Changes to a minibinder against the probable chemoreceptor glutamine deamidase CheD

The starting design is an 81-residue minibinder with two helices joined by a long stretch of loops and a short strand. It sits against bacterial CheD, and the target sequence may represent one domain of that protein. All structures and binding effects described here are computed predictions, not measurements.

Target sequence: MKVFLKPGEIYISDIPTVVSTILGSCVAITMYNKRLGVGGICHAMLPNSPYEKEDSTFRYVDRSIPYMLKKFEEYGIEKNEMELKLLGGADVINRINENTSSIGQKNIEIAMNIIKKERLILMLSDVGGKQGRKIHFYTKTGEILLKRISGSCNMQNIG

Starting binder: SRIAEIRREIAELRREIDEVGLMIRALTQGSPHPWISLPDGRPVGANAPEENDPEWLRRVERHMEALRARLARALEELAAQ

Modelled complex:
Amino acid sequence: MKVFLKPGEIYISDIPTVVSTILGSCVAITMYNKRLGVGGICHAMLPNSPYEKEDSTFRYVDRSIPYMLKKFEEYGIEKNEMELKLLGGADVINRINENTSSIGQKNIEIAMNIIKKERLILMLSDVGGKQGRKIHFYTKTGEILLKRISGSCNMQNIG
Amino acid sequence: SRIAEIRREIAELRREIDEVGLMIRALTQGSPHPWISLPDGRPVGANAPEENDPEWLRRVERHMEALRARLARALEELAAQ
């Protein structure tokens, strides 16, 4: 089964699925449990929701991680058997002001803070830089394949 | 305030449009970089999964069209304040 994930979407399943997405400044957080073969992934583009009431829009990191945690707990999975990975958060826009964090960096920071606060296990991260990422996430195994997206660097190097 | 809310929506829409634009470019262009397996970083050989499905591009392009329409409406609403 194949799924393509857009910004603001989450996919969680115990059915073997290859979930594909493309990350610029957005982050993907994967959550995996090997005992039950449950995998989840979100594609969040903004760090914090400005809205107080809960909504189903998962554009925000601070809404997406708690939702996935709740769904894994509904499967009967405890935090100590959840394996998380964090990807993305590139600075794909040239910024002149060196004193301003990129949105990618803000997404990374809030994701790290929530993972730490919730005492979740972050197995690895591949974050930041200037290049986007194509990824395939395998819900059956928790595996990730990653390809760097070549951009402005290629235009300069080609000439 | 109402103006601040509209401005926040505009900023969020523009950011999402930028991200979806990257997705469209990535779905229409090749990359010289190899697929790698994490955490090892080893290249994946000729058995790499298919990179792009034409349906993915269509879905992302429809999403972009919707985002641009929402942005236009938000800009009109701001101008009416």

The binder's first helix runs from the target loops bearing Pro50, Arg59, Met45 and Cys26 to the strand residues Phe4 and Ile22. The loop that follows lays Trp35 on the target's sheet, and the binder's short strand pairs with the backbone of target Ile144 and Leu146. The second helix rests near target Phe4 and Lys6. Each variant is compared with the parent, the best design up to that point.

Variant 1. The change is valine 60 to lysine, in the binder's second helix, where the valine packs against target Phe4. The variant is predicted to bind worse, and the parent stays. Lys60 only grazes target Ile22, the binder shifts, and binder Glu12 loses its salt bridge to target Arg59. A long, charged side chain is probably a poor substitute for a compact hydrophobic one beside an aromatic ring.

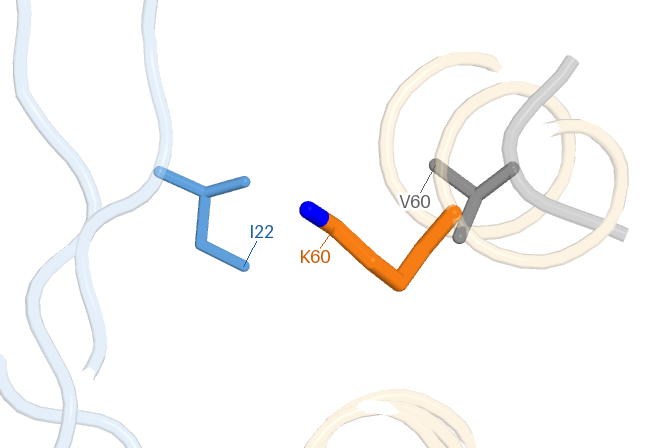
Valine 60 to lysine near target Ile22, with the old binder laid onto the new pose; in the close-ups the old side chain is gray, the new one orange and target residues blue. These views use one predicted model apiece and draw its polar contacts as dashes; the text goes by what most predictions agree on, which may be fewer bonds.

Variant 2. In the first helix, glutamate 19 goes to arginine. The glutamate hydrogen-bonds to target Ser25 and the backbone of Gly24 and Ser25, and packs on Gly24 and Cys26. Predicted binding is far worse, so the change is dropped. Arg19 keeps a hydrogen bond to target Ser25 and lies against Cys26 and Met45, but the backbone bonds disappear, as does the packing of binder Arg8 and Glu12 further along the helix. The site may be too confined for so long a positive side chain.

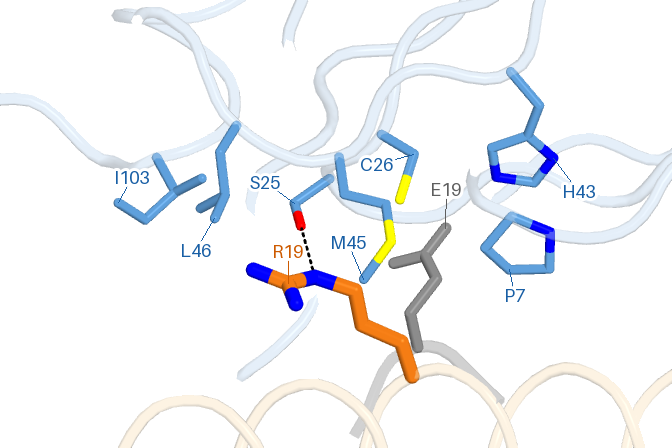
Glutamate 19 to arginine, with target Ser25, Cys26, His43 and Met45 among the residues drawn.

Variant 3. Alanine 26 to glycine removes a methyl group that rests on target Ile22, from a first-helix residue whose backbone hydrogen-bonds to target Lys134. Predicted binding is about the same, and the parent stays. Gly26 only brushes target Ile22, Lys134 and Ile149, while binder Leu22 now packs on Ile22 and may make up for the loss.

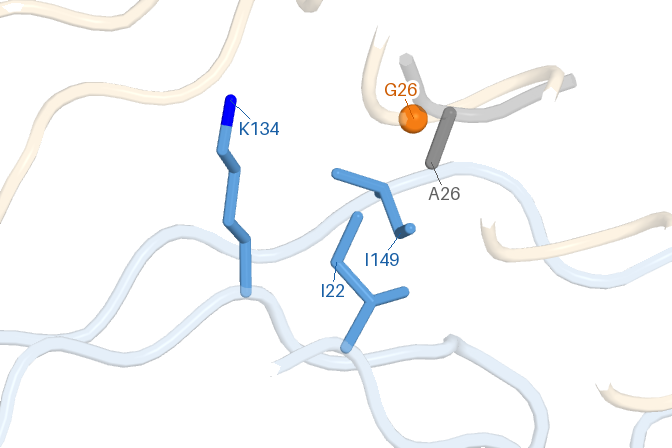
Alanine 26 to glycine beside target Ile22, Lys134 and Ile149.

Variant 4. Leucine 22 to isoleucine alters a first-helix residue in faint contact with target Leu23 and Gly24. The predicted stability of the complex is essentially unchanged, and leucine is retained. Ile22 of the binder packs on target Val92, but exchanging these similar hydrophobic shapes seems to matter little.

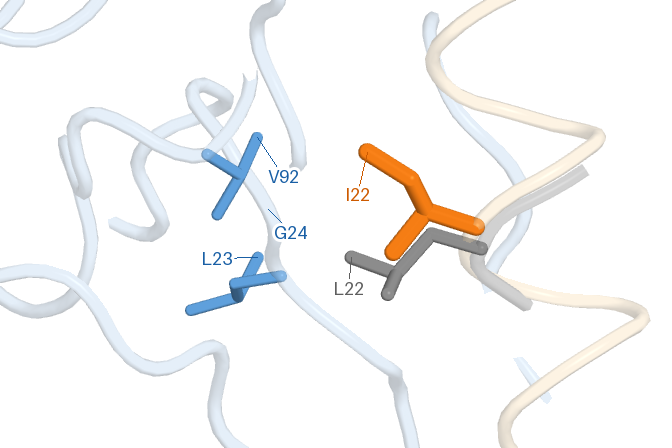
Leucine 22 to isoleucine near target Leu23, Gly24 and Val92.

Variant 5. The change is glutamate 50 to isoleucine, at a binder loop position that just reaches target His136. The variant is predicted to bind about as well as the parent and is not kept. Ile50 skims target Lys2 and His136, probably burying too little surface to benefit from being hydrophobic.

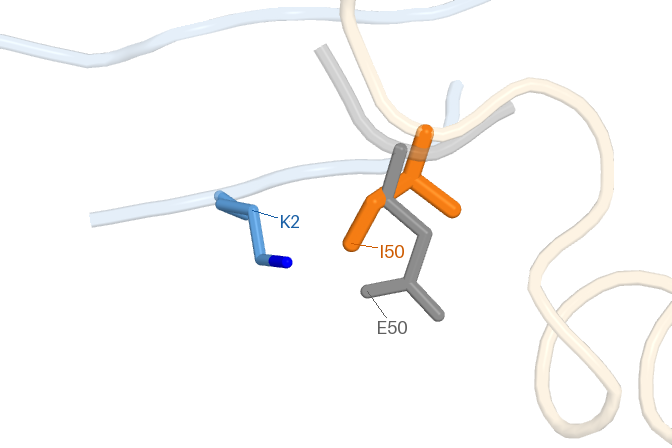
Glutamate 50 to isoleucine near target Lys2.

Variant 6. Glutamate 16 to lysine comes together with histidine 33 to tyrosine. Glu16, in the first helix, packs on target Met45 and forms a salt bridge with target Arg59; His33, in the loop, hydrogen-bonds to target Gln131 and packs on Arg148. The pair is predicted to destabilize the complex, and both are dropped. Tyr33 preserves the histidine's contacts and adds target Ser150. Lys16 packs on target Pro7 and Met45 but cannot make the salt bridge. Reversing the charge near an arginine is a plausible cause, though neither change is tested alone.

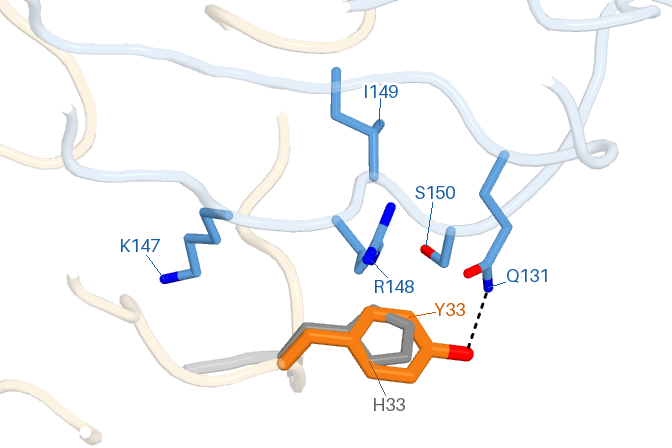
Histidine 33 to tyrosine, with target Gln131, Arg148 and Ser150 among the residues drawn.

Variant 7. On the binder's strand, isoleucine 36 goes to valine. The isoleucine packs on target Leu146 and pairs with its backbone. No clear difference in binding is predicted, and the parent stays. Val36 keeps both interactions, as might be expected of another branched residue well suited to strands. A few contacts elsewhere lapse, including the salt bridge from binder Glu12, without evident cost.

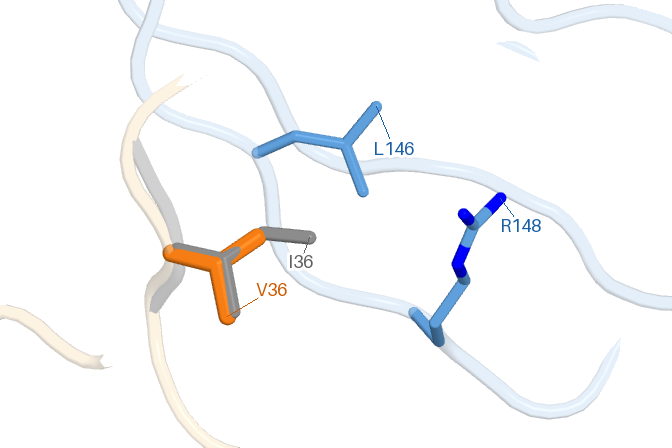
Isoleucine 36 to valine beside target Leu146 and Arg148.

Variant 8. Arginine 59 to alanine shortens a residue in the binder's second helix that hydrogen-bonds to the backbone of target Phe4 and sits close to the positive charge of Lys6. Predicted binding stays level, and the change is not adopted. Ala59 hardly reaches target Lys6. Losing a hydrogen bond and relieving a repulsion may roughly cancel.

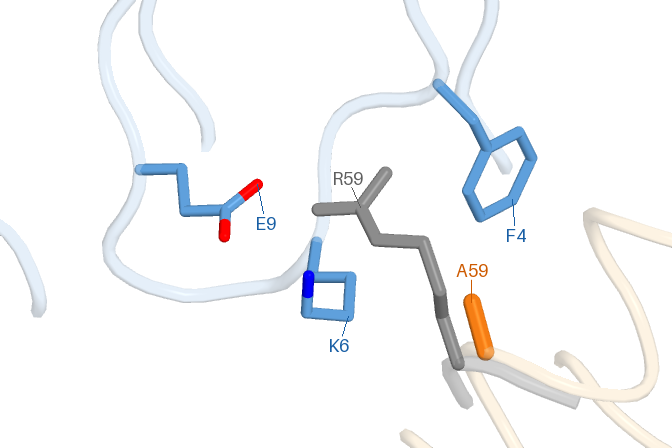
Binder arginine 59 to alanine near target Phe4, Lys6 and Glu9.

Variant 9. Two loop changes are combined, proline 32 to leucine and tryptophan 35 to glutamine. Pro32 has no lasting target contact, whereas Trp35 lies across target Lys134 to His136 and Leu145 to Lys147. The variant is predicted to bind much worse and is set aside. Leu32 remains out of contact, Gln35 packs on target Asn154 instead of the sheet, and binder Ala26, Ser31 and His33 lose hydrogen bonds. Removing the broad indole ring is the likelier cause, although the proline may also help shape the loop.

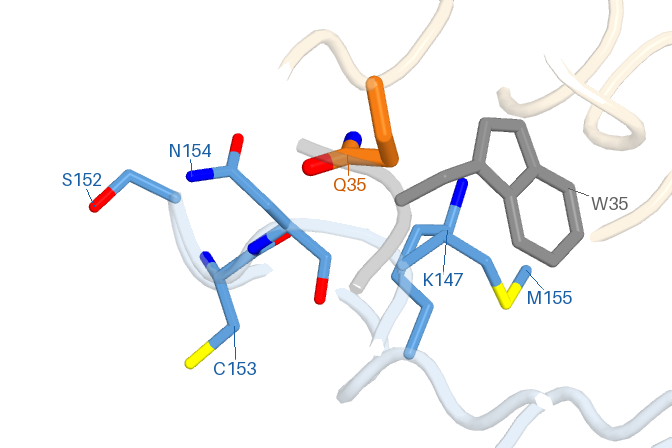
Tryptophan 35 to glutamine, with the old binder laid onto the new pose and target Lys147 and Ser152 to Met155 drawn.

Variant 10. The change is glutamate 50 to glutamine, again at the loop position that grazes target His136. The complex is predicted to be about as stable as before, so the parent stays. Gln50 hydrogen-bonds to target Lys2, but an exposed bond of this kind competes with water and probably adds little.

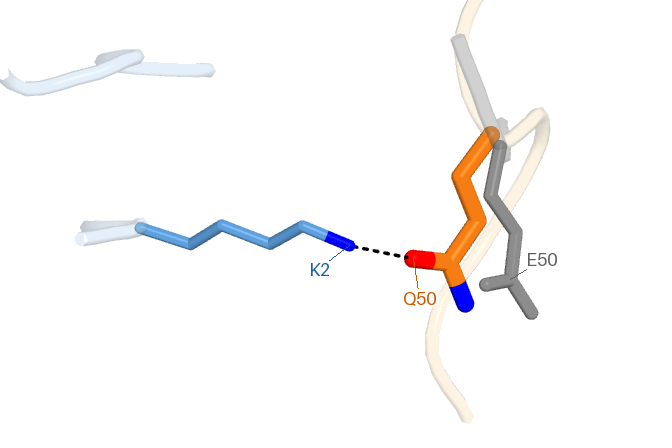
Glutamate 50 to glutamine beside target Lys2.

Variant 11. Proline 34 to isoleucine is paired with glutamate 50 to lysine. Both are loop residues, the proline lightly touching target Leu146 and Lys147 and the glutamate His136. Together they make no appreciable difference to predicted binding, and neither is kept. Ile34 is as marginal as the proline, and Lys50 finds no steady partner. Position 50 has now accepted hydrophobic, neutral polar and positive side chains, which suggests a peripheral role.

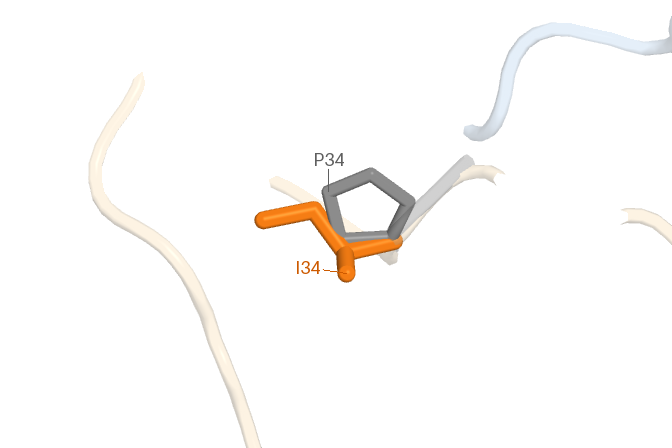
Proline 34 to isoleucine, with no target residue close enough to be drawn.

Variant 12. Asparagine 52 to threonine changes a loop residue in slight contact with target Lys134. Binding is predicted to match that of the parent, which stays. Thr52 makes no persistent contact, and there was apparently little to lose.

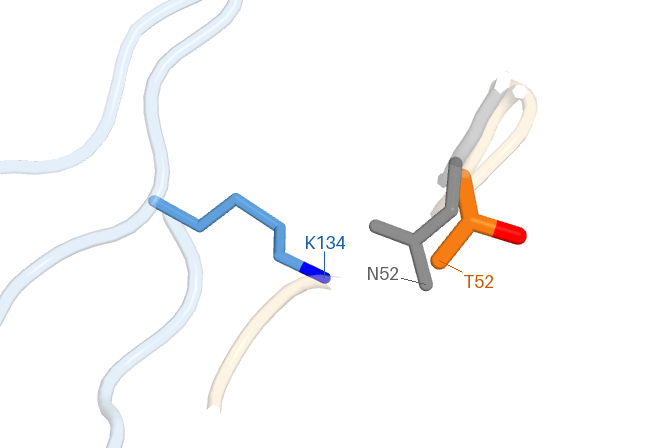
Asparagine 52 to threonine near target Lys134.

Variant 13. Glutamate 19 goes to isoleucine, replacing the first-helix side chain that hydrogen-bonds to the target's Gly24 and Ser25 and packs on Cys26. This variant is predicted to bind better and becomes the parent. Ile19 gives up the hydrogen bonds and packs on target Pro7, Cys26 and Met45, while binder Gln29 and Ser31 gain backbone hydrogen bonds to target Lys134 and Lys147. A compact hydrophobic residue probably suits these nonpolar neighbours and avoids the cost of stripping water from a charge. Since isoleucine also lacks the glutamate's backbone bonds, the arginine's poor prediction more likely reflects its size and charge than the loss of those bonds.

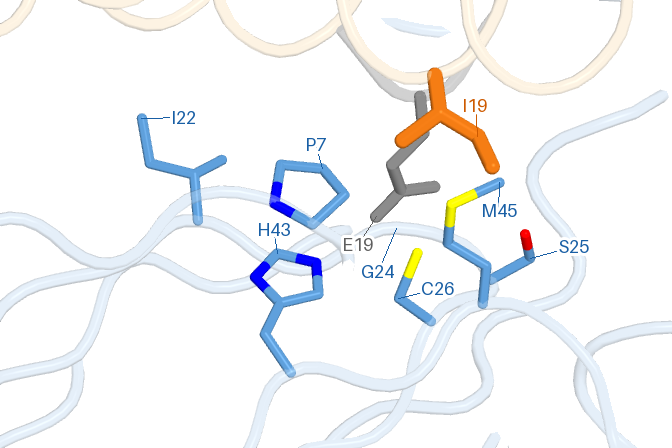
Glutamate 19 to isoleucine, with target Pro7, Gly24, Ser25, Cys26 and Met45 among the residues drawn.

Variant 14. The changes are arginine 15 to glutamine and glutamine 29 to glutamate. In the new parent, Arg15 of the first helix packs on target Leu46, and the backbone of loop residue Gln29 hydrogen-bonds to target Lys134. Predicted binding hardly moves, and the pair is not carried forward. Gln15 only skirts target Met45, Leu46 and Ile103. Glu29 retains the backbone bond, which needs no particular side chain.

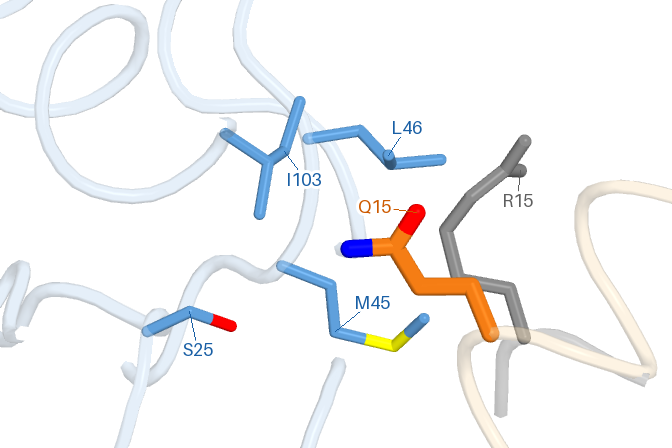
Arginine 15 to glutamine near target Ser25, Met45, Leu46 and Ile103.

Variant 15. Arginine 8 to proline and methionine 23 to leucine both fall in the first helix. Arg8 packs on target Tyr51, and Met23 reaches among target Phe4, Pro7, Ile22 and His43. The combination is predicted to destabilize the complex and is dropped. Pro8 has no stable contact, and Leu23 keeps the methionine's partners except His43. Proline may disrupt the helix, and branched leucine may fit less deeply than flexible methionine; this variant cannot separate the two effects.

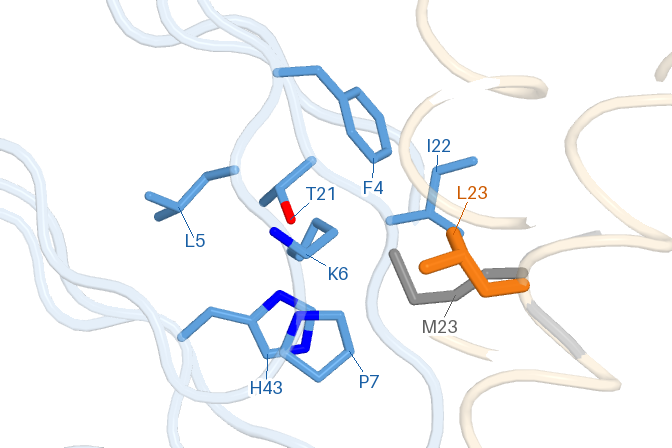
Methionine 23 to leucine, with target Phe4, Pro7, Ile22 and His43 among the residues drawn.

Variant 16. Histidine 33 to lysine accompanies leucine 38 to methionine. His33 hydrogen-bonds to target Gln131 and, through its backbone, to Lys147, and packs on Arg148. Leu38, on the strand, packs on target Leu124, Ile144 and Leu146 and pairs with the Ile144 backbone. Worse binding is predicted, so the parent stays. Lys33 keeps only the packing on target Arg148, bringing like charges together. Met38 holds the strand pairing but trades target Leu146 for the polar Asp126. Either change could be responsible, and a new salt bridge from binder Asp53 to target Lys2 does not appear to compensate.

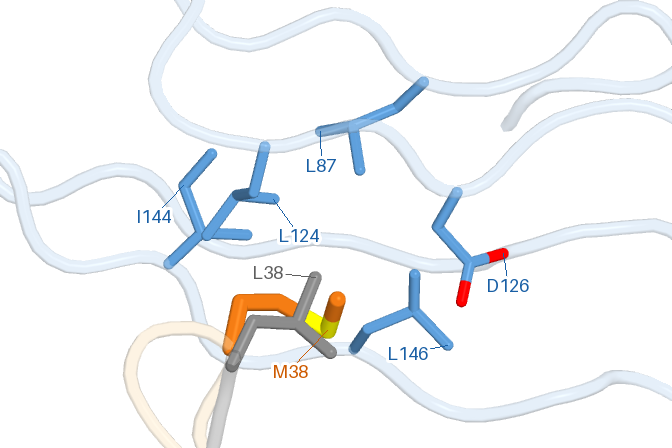
Leucine 38 to methionine among target Leu87, Leu124, Asp126, Ile144 and Leu146.

Variant 17. Leucine 27 to tryptophan is made with proline 49 to serine. Leu27, at the end of the first helix, packs on target Ile22, and loop residue Pro49 packs on target His136 and Leu145. The variant is predicted to destabilize the complex greatly, and neither change is kept. Trp27 touches target Phe4 and Ile22, but Ser49 loses contact, the binder moves, and the backbone bonds from binder Ser31 and His33 to target Lys147 break. The bulky ring may push the binder out of place, the loop may need its proline, or both.

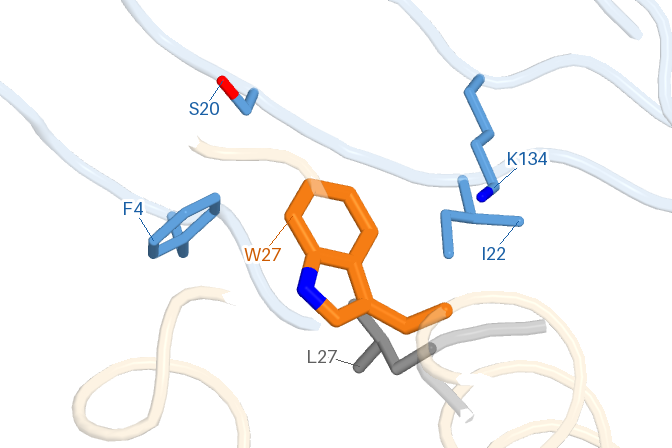
Leucine 27 to tryptophan near target Phe4, Ser20, Ile22 and Lys134.

Variant 18. The change is serine 31 to arginine. This loop serine packs on target Lys147 and Ile149, and hydrogen-bonds to Lys147 through its own backbone and to the backbone of Arg148. Binding is predicted to be far worse, and the parent stays. The variant cannot be placed on the target with confidence, so its contacts are unknown. A large positive side chain may simply not fit where a small one tucks against a positively charged stretch of the target.

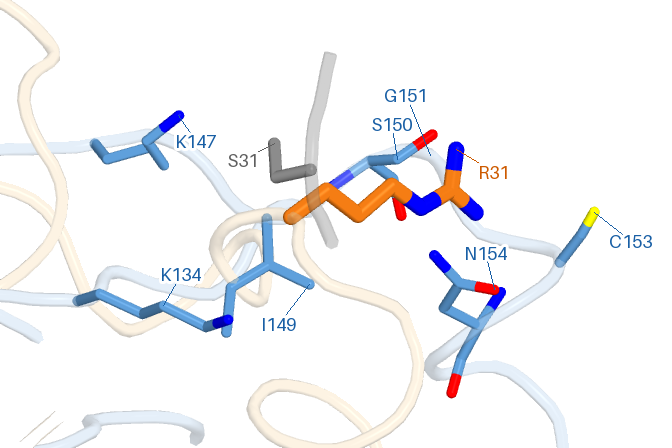
Serine 31 to arginine, with the variant laid onto the earlier design's pose and target Lys134, Lys147 and Ile149 among the residues drawn.

Variant 19. Arginine 15 to leucine is combined with aspartate 53 to asparagine. Arg15 packs on target Leu46, and loop residue Asp53 has no regular target contact. The pair is predicted to stabilize the complex, and both changes are kept. Leu15 packs on target Met45 and Leu46, binder Glu12 gains packing on target Leu46 and Tyr60, and Asn53 stays out of contact. A hydrophobic residue on this nonpolar patch is the likely explanation, consistent with the lack of gain in the variant carrying glutamine there, but the change at 53 cannot be excluded.

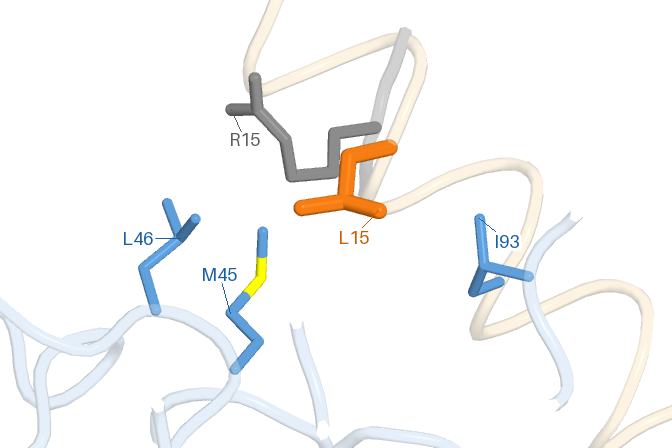
Arginine 15 to leucine beside target Met45, Leu46 and Ile93.

Variant 19 is the best design overall. It carries glutamate 19 to isoleucine, arginine 15 to leucine and aspartate 53 to asparagine. It is predicted to bind better than the starting design, and its interface is modelled with confidence.

Final binder: SRIAEIRREIAELRLEIDIVGLMIRALTQGSPHPWISLPDGRPVGANAPEENNPEWLRRVERHMEALRARLARALEELAAQ

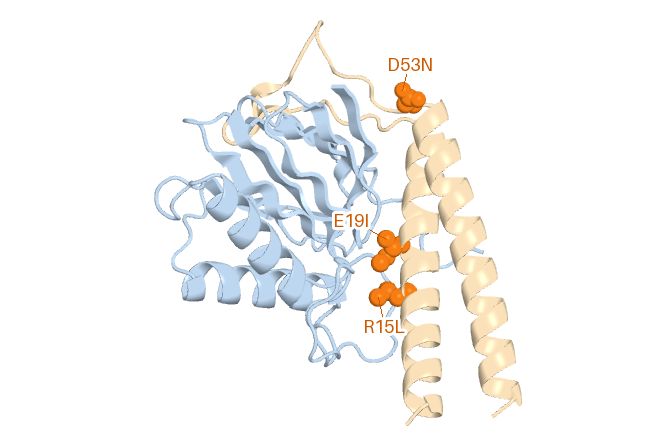
The whole final complex, with the target pale blue, the binder pale orange and the side chains that differ from the start as orange spheres.

Against CheD, the predictions favor a hydrophobic face on the binder's first helix: isoleucine at 19 against target Cys26 and Met45 and, less certainly, leucine at 15 against Met45 and Leu46. They also favor keeping small Ser31 beside target Lys147 and nonpolar Val60 on target Phe4. Variants with paired changes suggest retaining binder Trp35 and Pro49 on the target's sheet, Met23 and Leu27 by target Ile22, His33 by Gln131, and Glu16 opposite the target's Arg59. The binder's strand pairs with target Ile144 and Leu146, with isoleucine or valine serving at 36 and leucine the safer choice at 38. Binder positions 22, 26, 29, 34, 50, 52 and 59 tolerate the replacements tried, with no predicted gain. The predictions argue most directly against long, positively charged side chains at 19, 31 and 60, and more tentatively against proline within the first helix, extra bulk at 27 and loss of the aromatic ring at 35.